How can an antibody grip a surface where exposed strand backbone, greasy side chains and charged groups lie side by side? Each needs a different partner, and any polar group pulled out of water needs a replacement for the hydrogen bonds it loses. That was the problem posed by this site on a carbonate dehydratase from Bacillaceae.

The target sequence, possibly one domain of the protein, was: MKRKSNSNVPCPFISANPVTSFNPDSIFPTIDRTAFISPFASVIGDVKIHENVFVAPSASIRADEGTPFSIGTNTNIQDGVILHGLLNQYVSVDNAIYSIFIGNEVSIAHGAIIHGPCYIGDDCFVSFKSLVFNASVGSGTYISYNATVTNGVKIASNRFVPPVMK

The starting antibody Fv was: VH: EVQLVESGGGLVQPGGSLRLSCAASGFTYDDINSHWVRQAPGKGLEWVAYIRNSRGTTSYADSVKGRFTISADTSKNTAYLQMNSLRAEDTAVYYCARREMITINEPETIYWGQGTLVTVSS VL: DIQMTQSPSSLSASVGDRVTITCRASQSISDDLAWYQQKPGKAPKLLIYSASILQSGVPSRFSGSGSGTDFTLTISSLQPEDFATYYCQQHYDYPWTFGQGTKVEIK

The predicted pose of the binder on its target:
């Protein structure tokens, strides 16, 4: 679904990635017509956004270094969420390579940072201001606010990751 | 960390039935992509059956077609092998194996359980 | 089905020897070949997957090579704990198929 714009209406920024020495191919996002991309959000580069995805205002989804990203059906990405990925880093998902893979029915709450390489399975909840980077998160897992999930950690399905208290 | 635990083996008479279970823990990918492989006493490894639950795909070795049924319960992260019309030649240690389909900066790998003994004897 | 043929079926070697086991697939399997070690009464232990990738915790004296149809497992300096049966297995297509095994015995 393509959003109409005019000079007095805020709109999302949806663009191919710039050509750089580390990313010579310019690739435009693939966004399902049922997805909703809010004003002031940005979606840049090789990003596949599936059916009924919601992207809230001021979210930044930028596949201009680590690429590609996949965002599964019915996932919501709340205000101020950042998706970016490290160059030459990946997750392998059923023999396919991604910088960031986010499954179906995932909720990514305000201000979270999802930094590839990472995998987030179906039905996960990634709470406020949490970080997921260099990690894989099994389906149905709840990541508490302000949690840090990194360093190659593989979190099994249906787990609870507590907040950082110290 | 990652574990596969087989259960349900035992002694059964020819013509009988057993149900084997393979409970998985520590896997990130919740689609059950599981194999059963058996080893008769003093023999090599023989693939028996395969399931990929998300795709509804099953496959069987010719030696067990029509007698064995593989299934899975994603909510329990468990694969099952229903063995009917058992014969003496089905006597073996039965292993489950599961491919880890999600990796970070490395190729995908394979995990094995410790096996469960099935003895078919009159 | 993809047939896997191992050679030799058995061998005798001394501690310190270089041991080579080969595996041939009936069709190209790219690099989707695994090697297992099995000791009596134990489950198979994965040594090598994707033809050449060493599983975590496996000693560096084990190495794998090959692509397509011809694959090799090498033990650079045989140790007493390496007395076992070795299997190759293709993970390219279903059904998974195994070589018949190679028994490595102490001379």
């Amino acid at each position: 679904m393509k959003r109409k714009s005019n000079s007095n209406v805020p709109c999302p920024f949806i663009s191919a990635n710039p050509v750089t020495s580390f990313n010579p191919d310019s690739i435009f996002p693939t966004i399902d017509r049922t997805a909703f991309i809010s004003p002031f959000a940005s979606v840049i580069g090789d990003v596949k956004i599936h059916e009924n995805v919601f992207v809230a205002p001021s979210a930044s989804i930028r596949a201009d270094e680590g690429t590609p990203f996949s965002i599964g059906t019915n996932t919501n990405i709340q205000d101020g969420v950042i998706l970016h990925g490290l160059l030459n880093q990946y997750v392998s998902v059923d023999n396919a390579i991604y910088s960031i893979f986010i499954g179906n029915e995932v909720s990514i709450a305000h201000g979270a940072i999802i930094h590839g390489p990472c995998y987030i399975g179906d039905d996960c909840f990634v709470s406020f201001k949490s970080l997921v980077f260099n990690a894989s998160v099994g389906s149905g897992t709840y990541i508490s606010y302000n949690a840090t999930v990194t360093n190659g950690v593989k979190i099994a399905s249906n787990r609870f990751v507590p907040p950082v208290m110290k | 960390e990652v574990q596969l635990v087989e259960s349900g083996g035992g002694l059964v008479q020819p013509g009988g039935s057993l149900r084997l279970s393979c409970a998985a823990s520590g896997f990130t990918y919740d689609d059950i992509n599981s194999h059963w492989v058996r080893q008769a006493p003093g023999k090599g490894l023989e693939w028996v059956a395969y399931i990929r639950n998300s795709r509804g795909t099953t496959s069987y070795a010719d030696s067990v077609k029509g007698r064995f049924t593989i299934s899975a319960d994603t909510s329990k992260n468990t694969a099952y092998l229903q063995m009917n019309s058992l014969r003496a030649e089905d006597t073996a240690v039965y292993y489950c194996a599961r491919r880890e389909m999600i990796t970070i900066n490395e190729p995908e790998t394979i995990y094995w359980g410790q096996g469960t003994l099935v003895t078919v004897s009159s | 089905d993809i047939q896997m043929t191992q050679s030799p079926s058995s061998l005798s070697a001394s501690v310190g020897d270089r041991v080579t086991i080969t595996c041939r697939a009936s069709q190209s399997i790219s690099d989707d070949l695994a090697w297992y070690q099995q000791k009596p009464g134990k489950a198979p232990k994965l040594l090598i997957y994707s033809a050449s990738i060493l599983q975590s915790g496996v000693p560096s004296r084990f190495s794998g090579s090959g692509s397509g149809t011809d694959f090799t497992l090498t033990i650079s300096s045989l140790q007493p704990e390496d007395f076992a049966t070795y299997y190759c297995q293709q993970h390219y297509d279903y059904p998974w198929t195994f070589g018949q095994g190679t028994k490595v015995e102490i001379k």

Nothing was tested at the bench; all structures and binding outcomes were computed. Numbering runs sequentially along each chain, with no antibody scheme.

In the starting model, the heavy-chain CDR3 loop paired its backbone with target Tyr90, Ser92 and Asp94, while heavy-chain Ile104 rested against target Pro117 and Ala135. Each new design was built on the running best and compared with it.

The first design combined heavy-chain Tyr29Arg, Arg55Leu and Ile104Lys, and it came out far behind the start in the prediction. No reliable pose emerged, so its contacts were unknown. Removing the arginine that paired with target Asp94 and placing a charge on a nonpolar patch were both plausible costs.

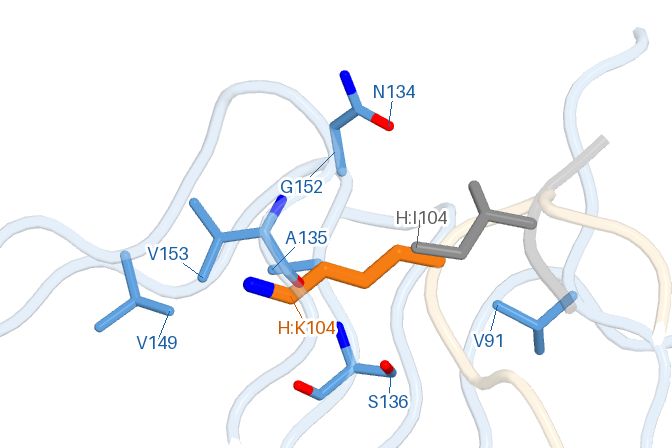
Heavy-chain Ile104Lys is laid onto the earlier pose near target Val91, Ala135 and Gly152, with the old side chain gray, the new one orange and target residues blue. Dashes in these pictures mark polar contacts in a single prediction; the text follows the consensus of the predictions, so the two can differ.

Heavy-chain Ile102Val with light-chain Ile53Tyr outperformed the start in silico and became the running best. The valine leaned on target Tyr119 as isoleucine had, while the tyrosine just reached target Tyr90 from a position that had lacked a steady contact. These small differences did not clearly explain the gain.

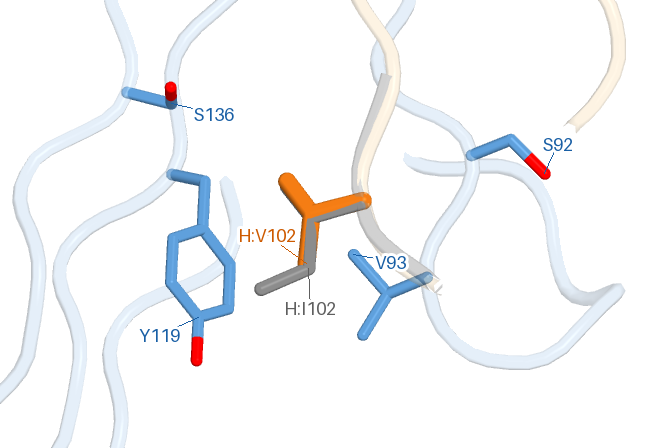
Heavy-chain Ile102Val is shown with target Val93 and Tyr119.

Next came heavy-chain Tyr29Met and Ile104Asn, a pair predicted to bind far more weakly. Methionine settled against target Tyr119, Ser136 and Gly138, where tyrosine had only grazed Tyr119. But asparagine gave up the packing on target Pro117 and Ala135, the pose shifted, and a backbone bond to target Asp94 disappeared. An amide was probably a poor match for that patch.

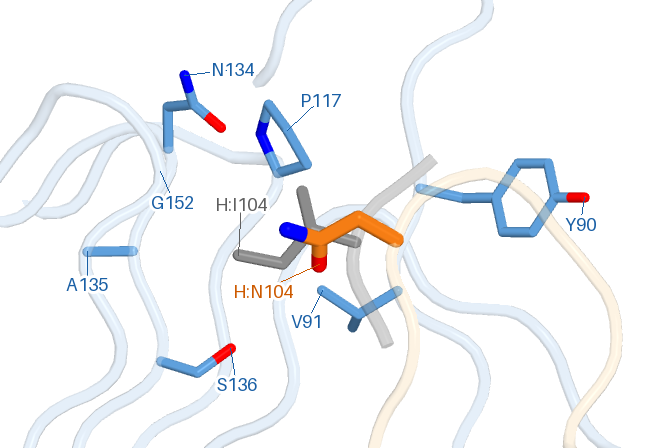
Heavy-chain Ile104Asn is shown with target Val91, Pro117 and Ala135.

A design carrying heavy-chain Thr28Val, Arg99Phe and Ile104Met underperformed by a wide margin in silico. Phenylalanine made fuller contact with target Asn95, and methionine still reached target Ala135, though no longer Pro117. In the shifted pose, valine lost threonine's hold on target Tyr119 and Ser136. Greasiness alone seemed insufficient, although no single change could be blamed.

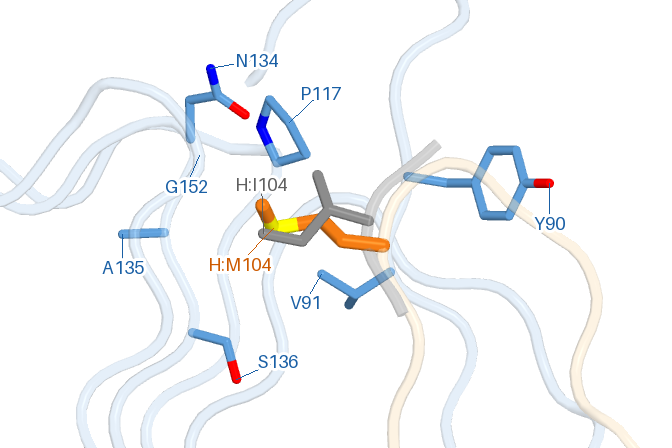
Heavy-chain Ile104Met appears among target Val91, Asn134, Ala135 and Gly152.

Heavy-chain Tyr29Gly, Arg55Tyr and Val102Ala together came out behind in the prediction. Glycine made no steady contact, the new tyrosine lay on target Asp122 in place of a salt bridge to Asp94, and alanine still met target Tyr119. The pose moved and the backbone bond to target Asp94 broke, suggesting a loosened anchor.

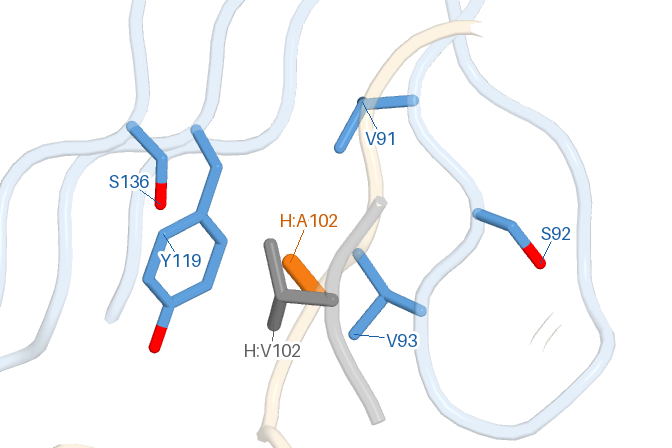
Heavy-chain Val102Ala appears beside target Val93 and Tyr119.

With heavy-chain Met101Phe and light-chain Gln55Ala, the antibody was predicted to bind more weakly. Methionine had lain against target Asp94 and paired backbones with it, whereas phenylalanine, in a shifted pose, merely brushed target Tyr119. The light-chain position had no steady contact either way. Perhaps the ring could not seat itself in these surroundings.

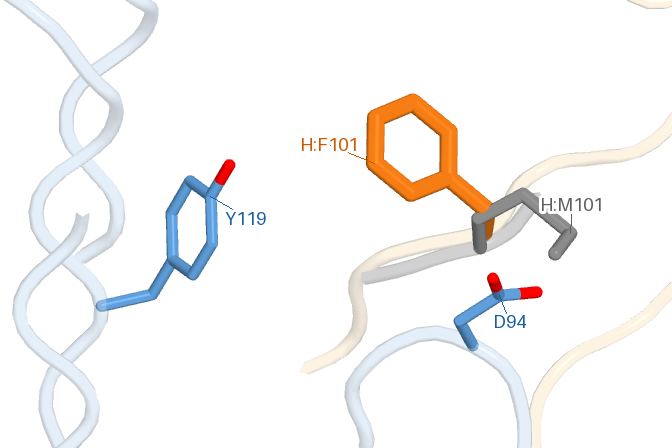
Heavy-chain Met101Phe is drawn with target Asp94 and Tyr119.

Heavy-chain Tyr29Asp and Met101Tyr, joined by light-chain Trp96Arg, came out ahead in the prediction, and all three were kept. The aspartate, in CDR1, formed a salt bridge with target Lys154. The new tyrosine preserved the backbone bond to target Asp94 and extended its packing to Val93 and Tyr119. The arginine, replacing a tryptophan with no steady contact, paired with target Asp94 as the pose shifted and heavy-chain Arg52 and Arg55 let go of it. Matched charges and broader packing may both have contributed.

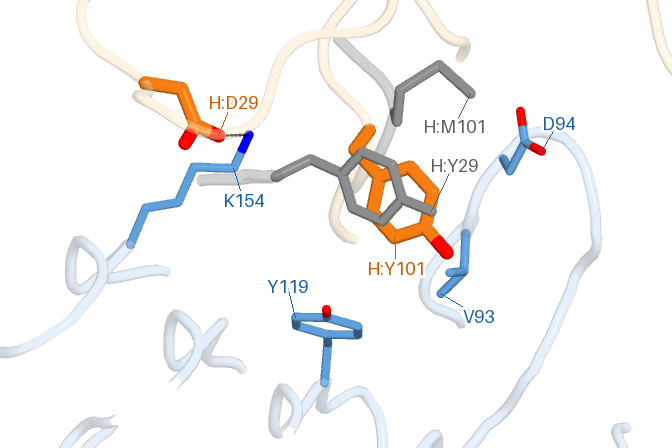
Heavy-chain Met101Tyr and Tyr29Asp are drawn with target Val93, Asp94, Tyr119 and Lys154.

Adding heavy-chain Asn33Val and Arg99His gave a design predicted to bind more tightly, the new running best. Valine surrendered a hydrogen bond to target Asp94, and histidine exchanged one to target Asn95 for packing against Asp94. Elsewhere, light-chain Tyr49 met target Ile97. Better fit may have outweighed the lost bonds, but the contacts left that open.

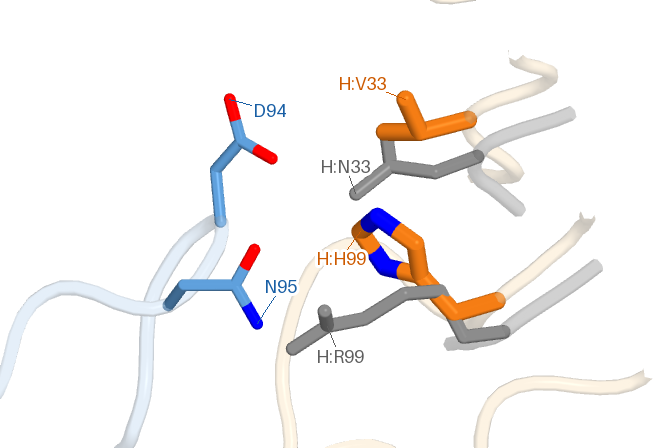
Heavy-chain Arg99His and Asn33Val are shown near target Asp94 and Asn95.

Heavy-chain Thr109Lys with light-chain Tyr94Phe came out about level in the prediction and was not retained. Neither threonine nor lysine engaged the target steadily. Removing the tyrosine hydroxyl cost a hydrogen bond to target Asp94, but heavy-chain Tyr50 supplied another, possibly in compensation.

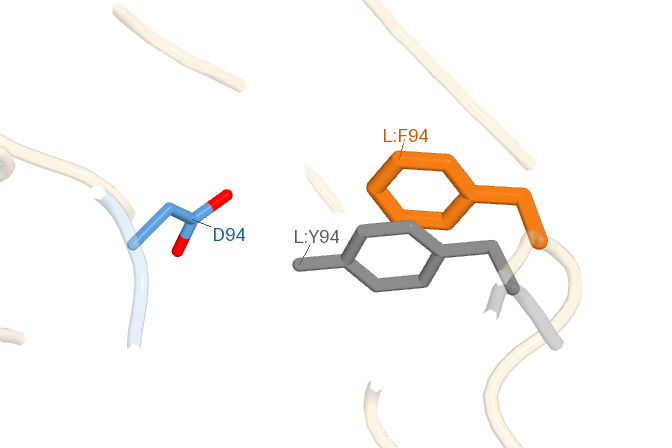
Light-chain Tyr94Phe is shown beside target Asp94.

Heavy-chain Val102Ser and Ile104Ser underperformed in silico. The first serine still touched target Val93 and Tyr119 but lost a backbone bond to Lys154. The second only skimmed the surface, where isoleucine had covered target Pro117, Ala135, Ser136 and Gly152. Small polar groups presumably buried too little of this face.

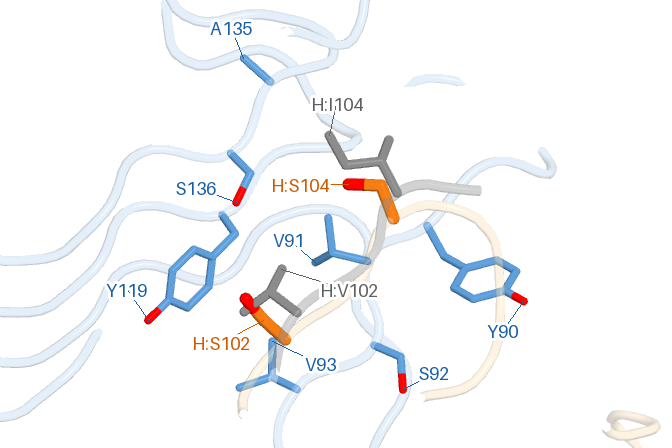
Heavy-chain Val102Ser and Ile104Ser appear with target Val91, Val93, Tyr119 and Ala135.

The combination of heavy-chain Ser34Thr and Glu108Thr with light-chain Gln55Gly outperformed the running best in silico and replaced it. Of the three positions, only heavy-chain 108 contacted the target steadily. Threonine there kept the hydrogen bonds to target Ser92 and Asn95 while dropping glutamate's bonds to the backbone. Removing a negative charge near target Asp94 may have helped, as might indirect effects of the other changes.

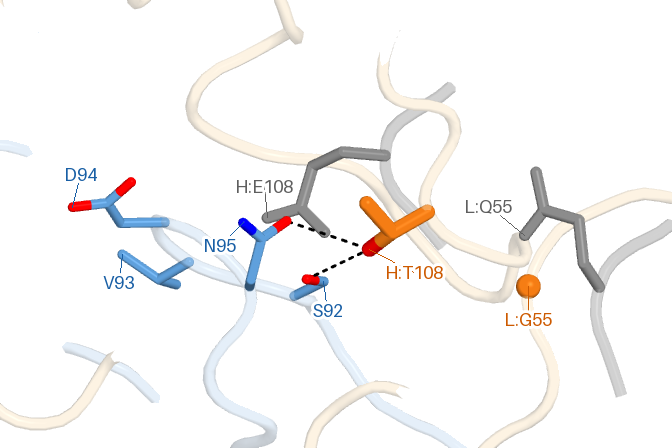
Heavy-chain Glu108Thr and light-chain Gln55Gly appear with target Ser92, Asp94 and Asn95.

Heavy-chain Pro107Leu, with light-chain Asp32Pro and His91Arg, was predicted to bind more weakly. Leucine grazed target Tyr90 as before, the new proline pressed more fully on target Ala96, and arginine added a hydrogen bond to target Asn95. Meanwhile heavy-chain Thr108 and light-chain Ser50 lost their bonds to that asparagine, so new partners may simply have displaced established ones.

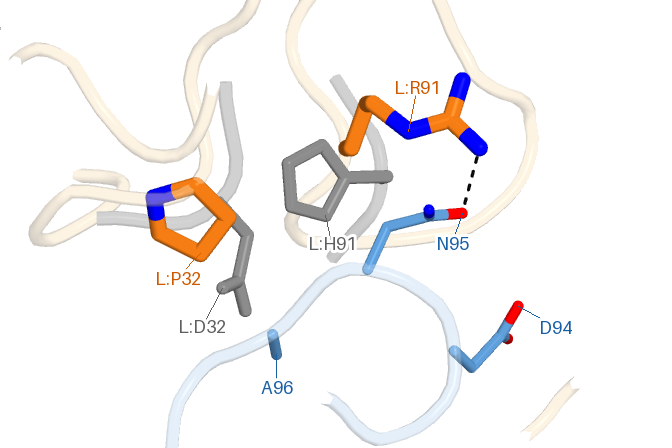
Light-chain His91Arg and Asp32Pro are drawn with target Asp94, Asn95 and Ala96.

Heavy-chain Asp30Asn and Ile104Val left predicted binding essentially unchanged, and the running best stood. Asparagine lost aspartate's contacts with target Ala156 and Ser157. Valine no longer reached target Ala135 or Gly152 but still covered Val91 and Pro117, which apparently sufficed.

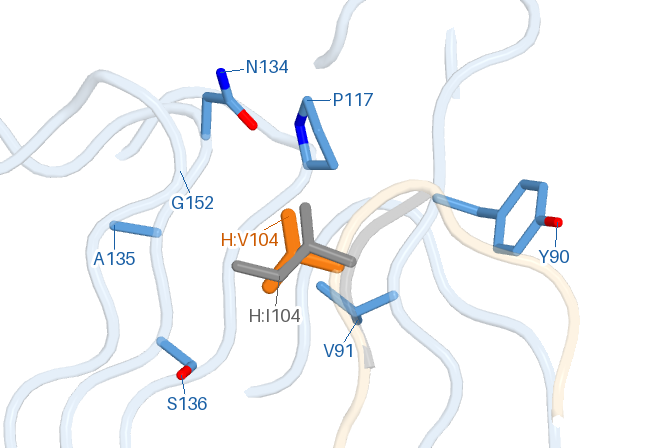
Heavy-chain Ile104Val is drawn among target Val91, Pro117, Asn134 and Ser136.

A design with heavy-chain Tyr101Phe and Val102Ile roughly tied in silico and was set aside. Phenylalanine reproduced tyrosine's contacts, and isoleucine added one with target Val93. The hydroxyl therefore looked dispensable, and phenylalanine's earlier showing probably reflected its surroundings or its companion change.

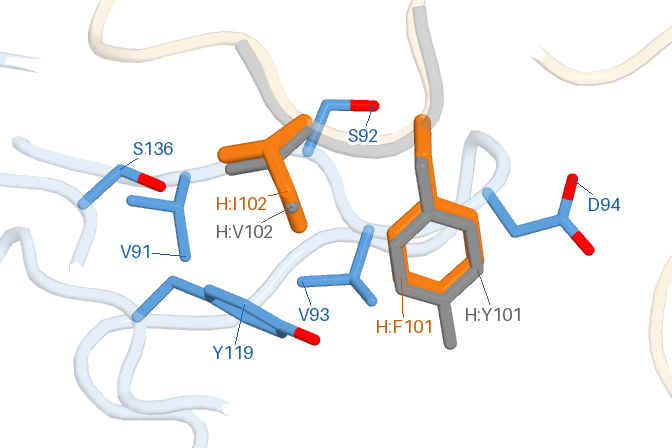
Heavy-chain Tyr101Phe and Val102Ile are shown with target Val93, Asp94 and Tyr119.

Heavy-chain Ile104Leu and Asn105Asp, with light-chain Tyr49Gln, were predicted to bind about as well as the running best, which stayed. Leucine still lay on target Pro117 and Ala135. Aspartate kept the backbone pairing with target Tyr90 but lost a hydrogen bond to Gln89. The glutamine, a framework residue, added bonds to target Ser92 and the Asn95 backbone, so gains and losses may have cancelled.

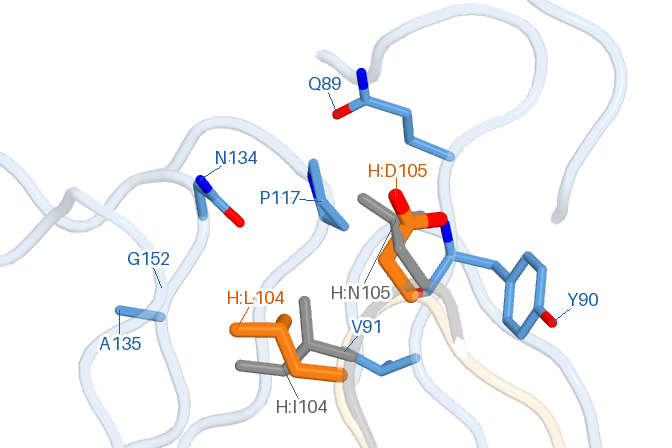
Heavy-chain Ile104Leu and Asn105Asp appear with target Gln89, Tyr90, Pro117 and Ala135.

The overall best thus carried heavy-chain Tyr29Asp, Asn33Val, Ser34Thr, Arg99His, Met101Tyr, Ile102Val and Glu108Thr, plus light-chain Ile53Tyr, Gln55Gly and Trp96Arg. It came out far ahead of the start in the prediction, with a confidently modelled interface.

Its sequence was: VH: EVQLVESGGGLVQPGGSLRLSCAASGFTDDDIVTHWVRQAPGKGLEWVAYIRNSRGTTSYADSVKGRFTISADTSKNTAYLQMNSLRAEDTAVYYCARHEYVTINEPTTIYWGQGTLVTVSS VL: DIQMTQSPSSLSASVGDRVTITCRASQSISDDLAWYQQKPGKAPKLLIYSASYLGSGVPSRFSGSGSGTDFTLTISSLQPEDFATYYCQQHYDYPRTFGQGTKVEIK

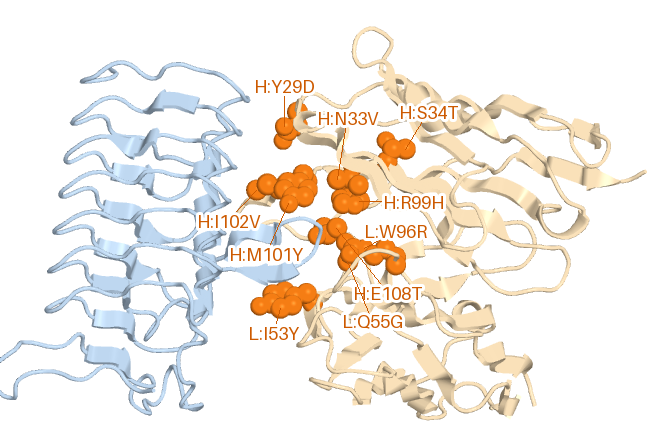
The whole final complex shows the target in pale blue and the binder in pale orange, with side chains that differ from the start as orange spheres.

So what did this target want? The predictions favored a heavy-chain CDR3 whose positions 101, 103 and 105 paired backbones with target Asp94, Ser92 and Tyr90. Along that loop, they favored an aromatic ring at 101 in the final setting, valine or isoleucine at 102 against target Tyr119, and a branched aliphatic side chain at 104 against target Pro117. A neutral threonine at heavy-chain 108 served target Ser92 and Asn95, and light-chain Tyr53 covered target Tyr90 and Ile97.

Around this core, they favored complementary charges: heavy-chain Asp29 and Glu100 for target Lys154, heavy-chain Arg55 for target Asp122 and Asp123, and light-chain Arg96 for target Asp94. Because changes always came in groups, these preferences remained inferences. The features to avoid, judging by the designs that fell behind, were polar, charged or long unbranched side chains at heavy-chain 104, very small ones at heavy-chain 102, and changes that broke the backbone pairing with target Asp94.